A tyrosine on an exposed helix sits amid the binding site of this target, a PadR N-terminal domain-containing transcription regulator from Actinomycetota. Small residues lie beside it, and several arginines lie nearby.

Target sequence: MSTGLREPSFLILTALVNQPLHGYALLEAVEEASGGRVRPAVGSLYATLDRMAAQGWVAVAEEEVVNGRLRRTYEITAAGKSVLTAEVERMNSLVVEASRRLGFAPRPRRAGGVA

Starting minibinder, 71 residues: SLSEAEKRAKMRELLREVSAELAELAEKYPDEEELDDKQDEAWEEFDEEAFKIMPEEEVFDFLYDEYYGAR

This is the structural model for those sequences.
Amino acid sequence: MSTGLREPSFLILTALVNQPLHGYALLEAVEEASGGRVRPAVGSLYATLDRMAAQGWVAVAEEEVVNGRLRRTYEITAAGKSVLTAEVERMNSLVVEASRRLGFAPRPRRAGGVA
Amino acid sequence: SLSEAEKRAKMRELLREVSAELAELAEKYPDEEELDDKQDEAWEEFDEEAFKIMPEEEVFDFLYDEYYGAR
Repeated sequence: MSTGLREPSFLILTALVNQPLHGYALLEAVEEASGGRVRPAVGSLYATLDRMAAQGWVAVAEEEVVNGRLRRTYEITAAGKSVLTAEVERMNSLVVEASRRLGFAPRPRRAGGVA
Repeated sequence: SLSEAEKRAKMRELLREVSAELAELAEKYPDEEELDDKQDEAWEEFDEEAFKIMPEEEVFDFLYDEYYGAR
């Protein structure tokens, strides 16, 4: 409840903001968005999508037959966008507070990657 | 090198094994967060063996056909 989104869920929603994606393309987008740090197992990705669909955060945007096989394309919902937005705002507030205590000038609309 | 029929037979065996493990984990771990973590580990093990048989995109197709697409 107050712990925020798990990282795979955050990355999936982020990847879907701009366009619907089918599962394999979504896996690639999640990996790319994380800079290669997050590479979900295939079955884990499907299981996560099922859970997020049950929560109303994603939906099947399209099903089409490709070479005799049904392919699903997933999209973010309005509820999913709301959850993602709330998480971004929560993370930004944490970045601002930590940056203040470290003596680092906070960035106005972006979380800074400080290593 | 394996024929296509042999590859599918090996993949079905792996799927049976992970499906049994997933069910066992669901009975063993009542906490949803801990169960999710354990099931993710099981899927990671599946992928390690599956990728020895066929490329990642084909594993996606296989799981769609055999596990998720028929739901």

All structures and outcomes here were computed, and no affinity was measured. Replacements were made only in the binder, and each round was compared with the parent sequence, the best design up to that point.

## Round 1: D47W/D61E

D47, on binder helix 2, lay against target A41 and V42 and hydrogen-bonded to the V42 backbone. D61, on helix 3, grazed target R69. According to the structural model, D47W/D61E greatly decreased binding. No reliable pose emerged, possibly because tryptophan was too bulky and could not reproduce the backbone bond.

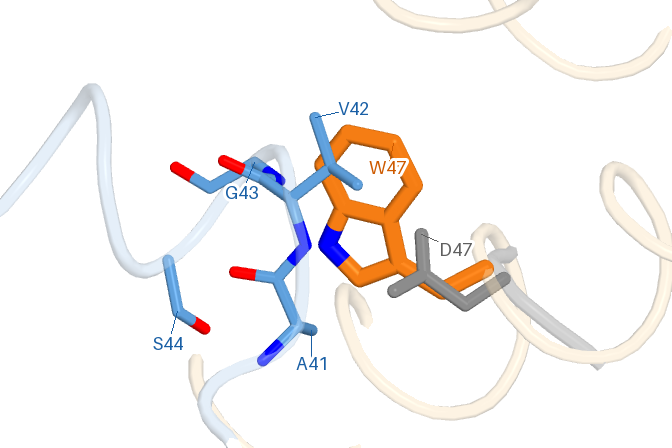
D47W overlaid on the parent pose near target A41, V42, G43 and S44, with the old side chain gray, the new one orange and target residues blue. Throughout, dashed lines are the polar contacts of just the one model drawn; the text goes by what most predictions agree on, which may be fewer bonds.

## Round 2: E57I/Y64F

On helix 3, E57 touched target Y24, and Y64 touched target L70 and R72. With E57I/Y64F, the binder was predicted to bind better, and this became the parent sequence. Both positions kept their partners, and F64 also reached target Y46. Less polar side chains probably suited these aromatic surfaces, though neither replacement was tested alone.

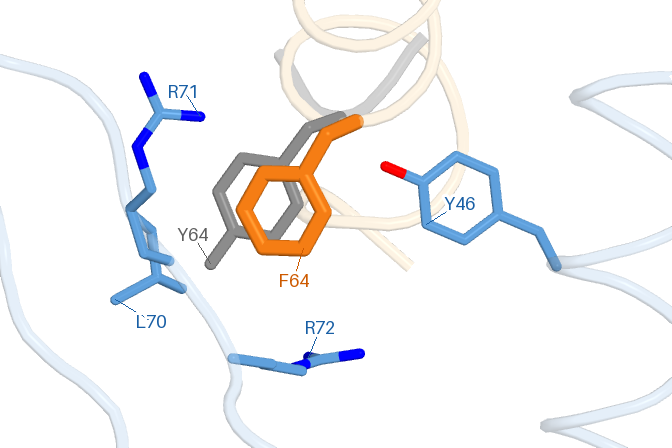
Y64F beside target Y46, L70, R71 and R72.

## Round 3: D47V/G69L

D47 bonded to the backbone of target V42, while G69, late in helix 3, brushed target R72. The computed outcome for D47V/G69L was a large loss. The binder could not be placed with confidence. Valine's side chain cannot hydrogen-bond, a plausible cause, although added bulk at 69 may have contributed.

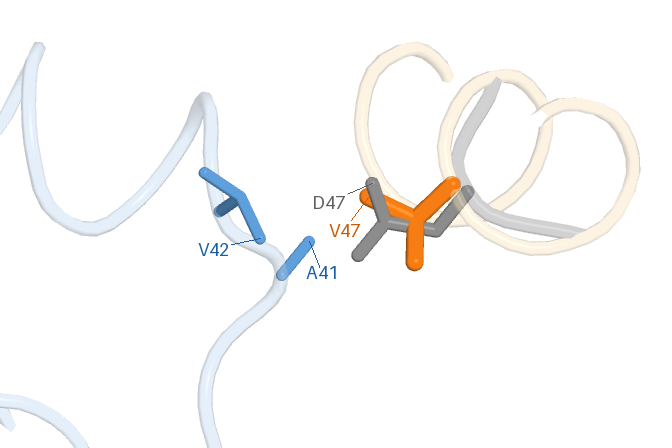
D47V overlaid on the parent pose near target A41 and V42.

## Round 4: E13A/W43K

E13, on helix 1, had no lasting target contact, whereas W43, on helix 2, covered target G43 and S44. E13A/W43K produced much looser predicted binding. No dependable pose remained. Glycine leaves backbone exposed for a flat ring to rest on, and a flexible, charged lysine was probably a poor substitute.

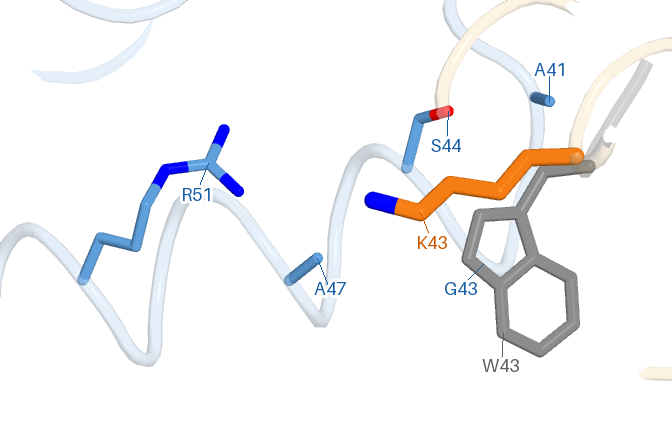
W43K overlaid on the parent pose near target G43, S44, A47 and R51.

## Round 5: E32S/F64D

E32, on helix 2, stood clear of the interface, and F64 lay against target Y46, L70 and R72. Under E32S/F64D, the modelled interaction was disfavoured. D64 hydrogen-bonded to target Y46 and the R72 backbone but left L70, and binder D65 lost its salt bridge to target R69. The new bonds apparently did not repay the lost aromatic packing.

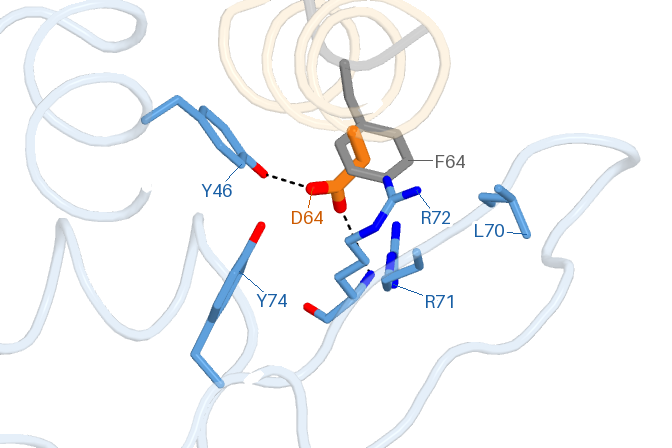
F64D among target Y46, L70, R71 and R72.

## Round 6: E56M/Y68F

On helix 3, E56 hydrogen-bonded to target Y24 and paired with target R39. Y68 touched target Y46 and bonded to the backbone of target A47. According to the model, E56M/Y68F sharply decreased binding. There was no trustworthy pose to inspect. Both replacements removed polar groups, and losing the charge at 56 may have been costly.

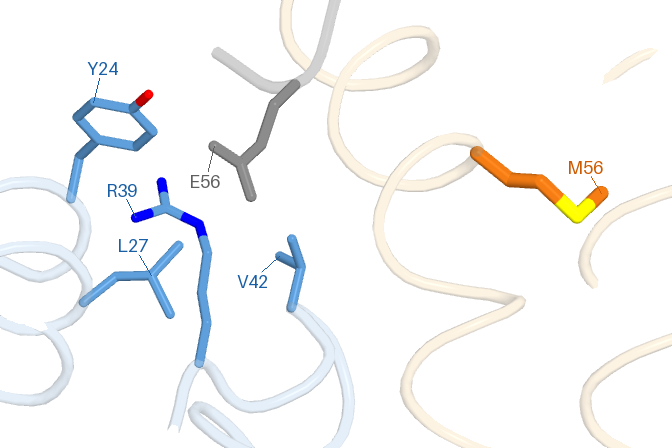
E56M overlaid on the parent pose near target Y24, L27 and R39.

## Round 7: D37I/F62Q

D37, on helix 2, formed a salt bridge with target R6, and F62, on helix 3, skimmed target R69. With D37I/F62Q, the binder was expected to bind far worse. Q62 settled against R69, but I37 found no partner. The pose shifted, separating binder D36 from target R51 and binder E56 from target Y24. The lost bridge may have helped orient the binder.

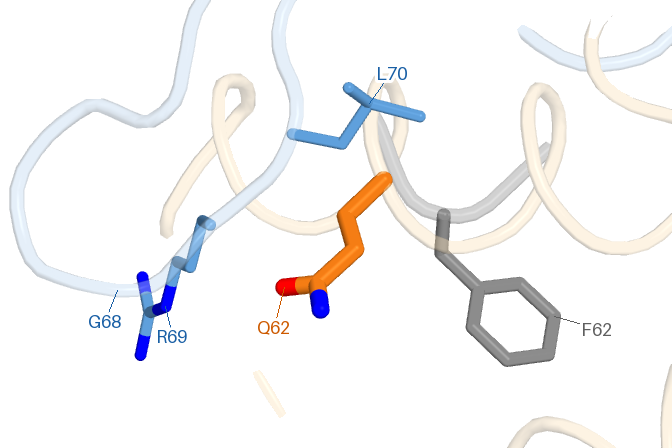
F62Q near target G68, R69 and L70, with the old binder overlaid on the new pose.

## Round 8: F60I/R71A

F60, on helix 3, nestled among target G23, Y24, V42 and Y46, while the binder's terminal R71 scarcely reached target R72. The predicted outcome for F60I/R71A was a large loss. I60 gained target L27 but lost G23 and Y46, and binder E56 left Y24. Weaker engagement of the two target tyrosines was a possible cause, though the share of R71A was unknown.

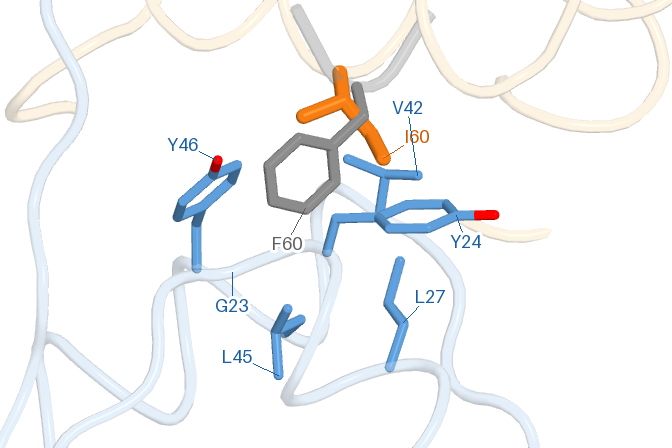
F60I among target G23, Y24, L27, V42 and Y46.

## Round 9: D36L

D36, on helix 2, touched target R6 and formed a salt bridge with target R51. D36L produced tighter predicted binding and was carried into the parent sequence. Leucine lay against both arginines, and binder Y68 gained a hydrogen bond to target D50 and contact with target R72. Arginine has a hydrocarbon stem, and packing there may have been worth more than the salt bridge.

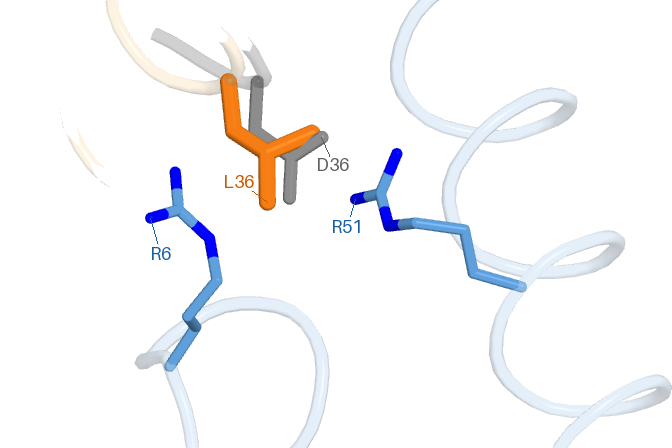
D36L beside target R6 and R51.

## Round 10: L36Y/D47V

L36 rested on target R6 and R51, and D47 bonded to the target's V42 backbone. Under L36Y/D47V, the computed interaction was strongly disfavoured. Y36 kept both arginines, while V47 touched target A41 without the hydrogen bond. As in rounds 1 and 3, that missing bond was a likely contributor.

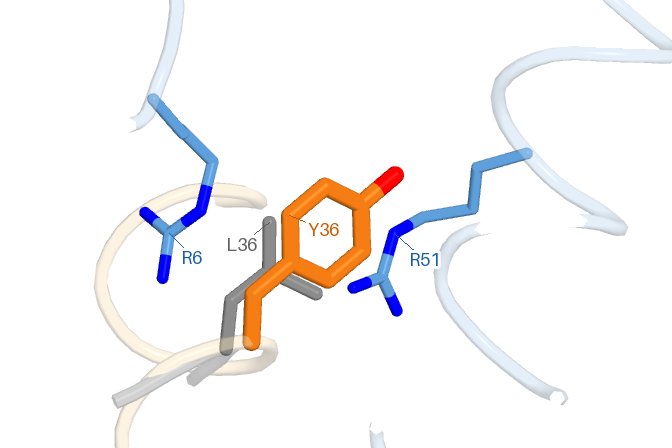
L36Y beside target R6 and R51.

## Round 11: D40G/W43N

D40, on helix 2, paired with target R6 and hydrogen-bonded to target S44, which binder W43 also covered. According to the model, D40G/W43N greatly decreased binding. No convincing pose was found. The pair removed a charge and a broad ring together, and glycine may also have destabilised the helix.

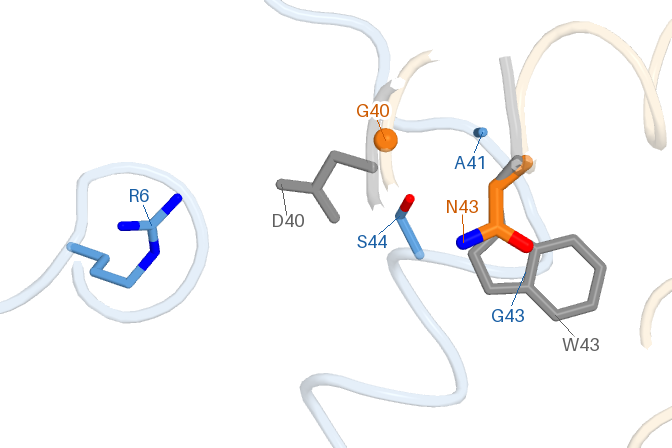
D40G/W43N near target R6, A41, G43 and S44.

## Round 12: L36Q/E56D

L36 touched target R6 and R51, and E56 engaged target Y24 and R39. With L36Q/E56D, the binder was predicted to bind worse. Q36 hydrogen-bonded to both of its arginines, and D56 kept Y24 but lost the R39 bridge. Aspartate's shorter reach, or the cost of stripping water from glutamine, could explain the result.

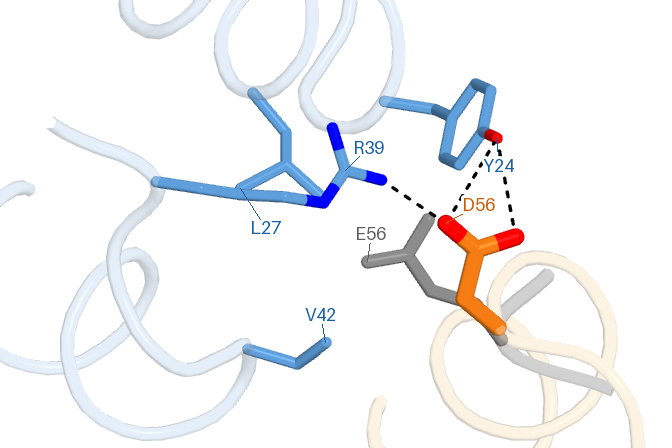
E56D near target Y24, L27, R39 and V42.

## Round 13: L63Q/Y68F

L63, on helix 3, sat against target V42 and Y46, and Y68 contacted target Y46, D50 and R72. The modelled outcome for L63Q/Y68F was a large loss. F68 gave up the D50 hydrogen bond, and the backbone of binder F60 lost its bond to Y46. Q63 kept its neighbours, but its amide probably suited that nonpolar patch poorly.

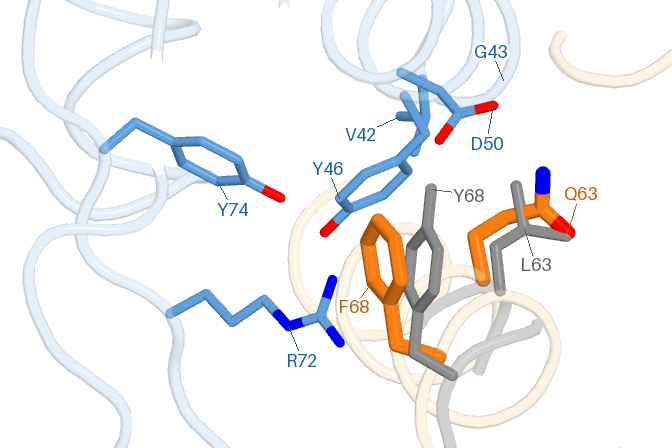
L63Q/Y68F near target V42, Y46, D50 and R72.

## Round 14: E33W/L36W

E33, on helix 2, formed a salt bridge with target R6, and L36 touched target R6 and R51. E33W/L36W produced looser predicted binding. W33 spread over target S2, G4, L5 and R6, and W36 retained both arginines. The added surface apparently could not replace the charge pairing.

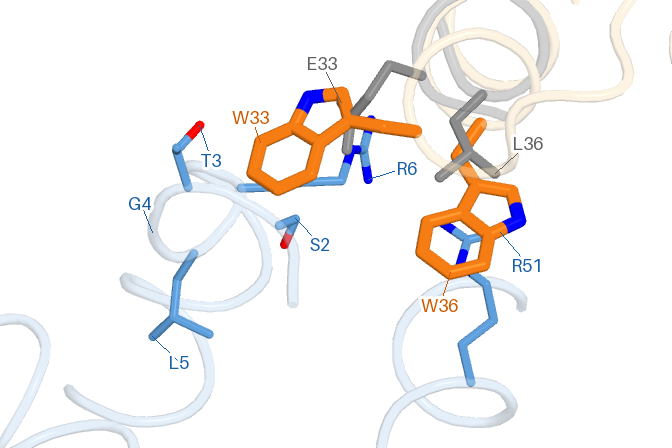
E33W/L36W beside target S2, G4, L5, R6 and R51.

## Round 15: I57E/F64Y

I57 touched target Y24, and F64 touched target Y46, L70 and R72. Under I57E/F64Y, the predicted interaction was disfavoured. This was despite a salt bridge from E57 to target R71 and a hydrogen bond from Y64 to target E63. The pair reversed round 2, again suggesting that polar groups here cost more in lost hydration than they recovered.

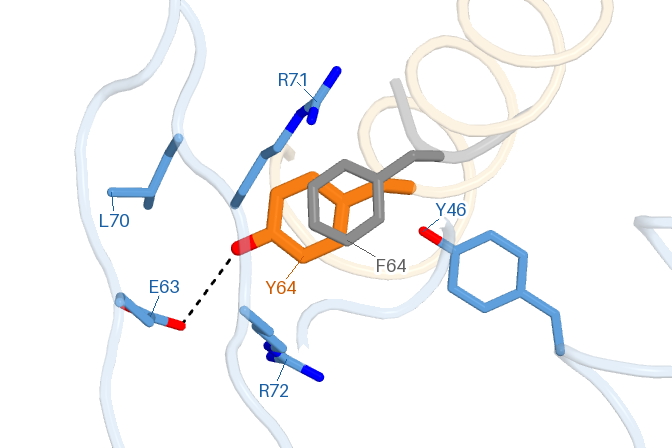
F64Y among target Y46, E63, L70 and R72.

## Round 16: Y68V

Y68 lay against target Y46 and R72 and hydrogen-bonded to target D50. According to the model, Y68V left binding essentially unaffected, and the parent sequence was retained. V68 kept only Y46, while binder V59 gained target V42 and binder F60 gained target L27. Neither ring nor hydroxyl seemed essential, which pointed toward E56M and L63Q as the liabilities in rounds 6 and 13.

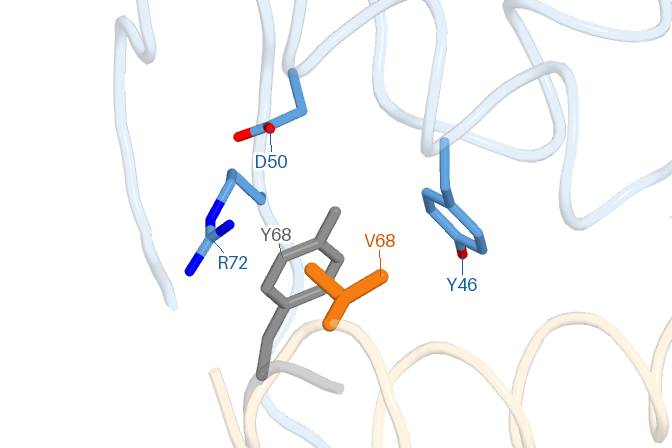
Y68V near target Y46, D50 and R72.

## Round 17: F60V/Y68F

F60 contacted target G23, Y24, V42 and Y46, and Y68 contacted target Y46, D50 and R72. With F60V/Y68F, the binder was predicted to bind better, and both replacements were kept. V60 held Y24, V42 and Y46, including the backbone hydrogen bond that I60 had lost, and F68 lay over target G43, Y46 and A47. Binder D47 and V59 gained packing against V42, and binder E56 traded its Y24 hydrogen bond for contact with target L27. The helices may have seated more snugly, but neither replacement could be credited alone.

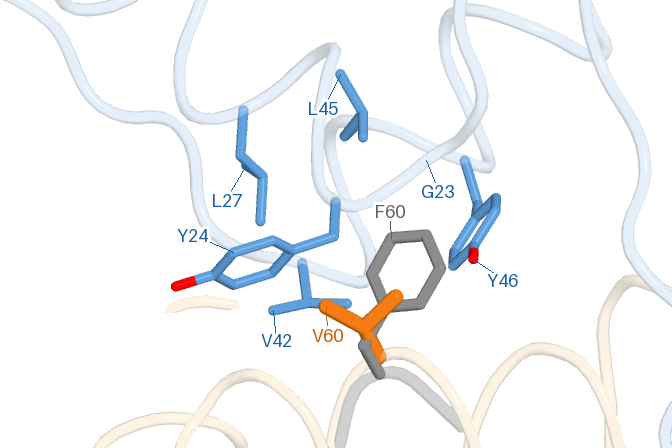
F60V among target Y24, L27, V42 and Y46.

## The resulting design

The best design came from round 17 and carried D36L/E57I/F60V/Y64F/Y68F. Its predicted binding was far better than that of the start, and its interface was modelled with confidence.

Final sequence: SLSEAEKRAKMRELLREVSAELAELAEKYPDEEELLDKQDEAWEEFDEEAFKIMPEIEVVDFLFDEYFGAR

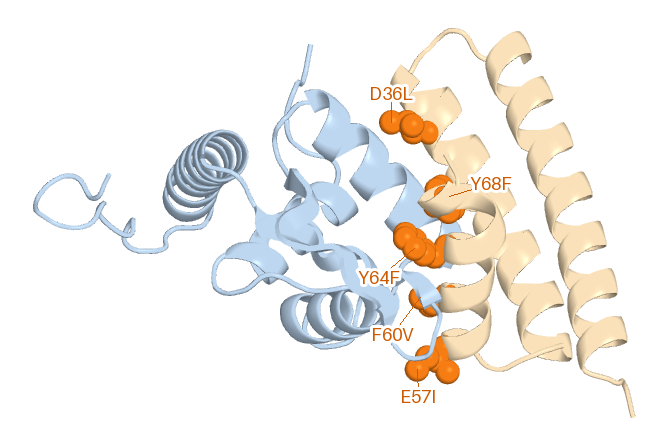
The final complex, with the target pale blue, the binder pale orange and side chains that differ from the start as orange spheres.

## What the target wanted from a binder

On binder helix 2, the predictions favoured tryptophan at 43 over target G43 and S44, and aspartate at 47 for the target's V42 backbone. Acids at 33, 37 and 40 surrounded target R6, yet at 36 leucine outperformed aspartate, so a nearby arginine did not always call for an acid.

On helix 3, they favoured a nonpolar face of I57, V59, V60, L63 and F64 across target Y24, V42, Y46 and L70. Binder E56 and D65 flanked it, pairing with target R39 and R69. Position 68 accommodated tyrosine, valine or phenylalanine, while 60 was harder to anticipate, with valine and isoleucine faring oppositely in different pairings.

Although the evidence came mostly from paired replacements, the predictions argued against removing binder W43 or D47, dropping the acids around target R6, shortening or neutralising binder E56, and putting polar groups at 57, 63 or 64, even where they made new hydrogen bonds.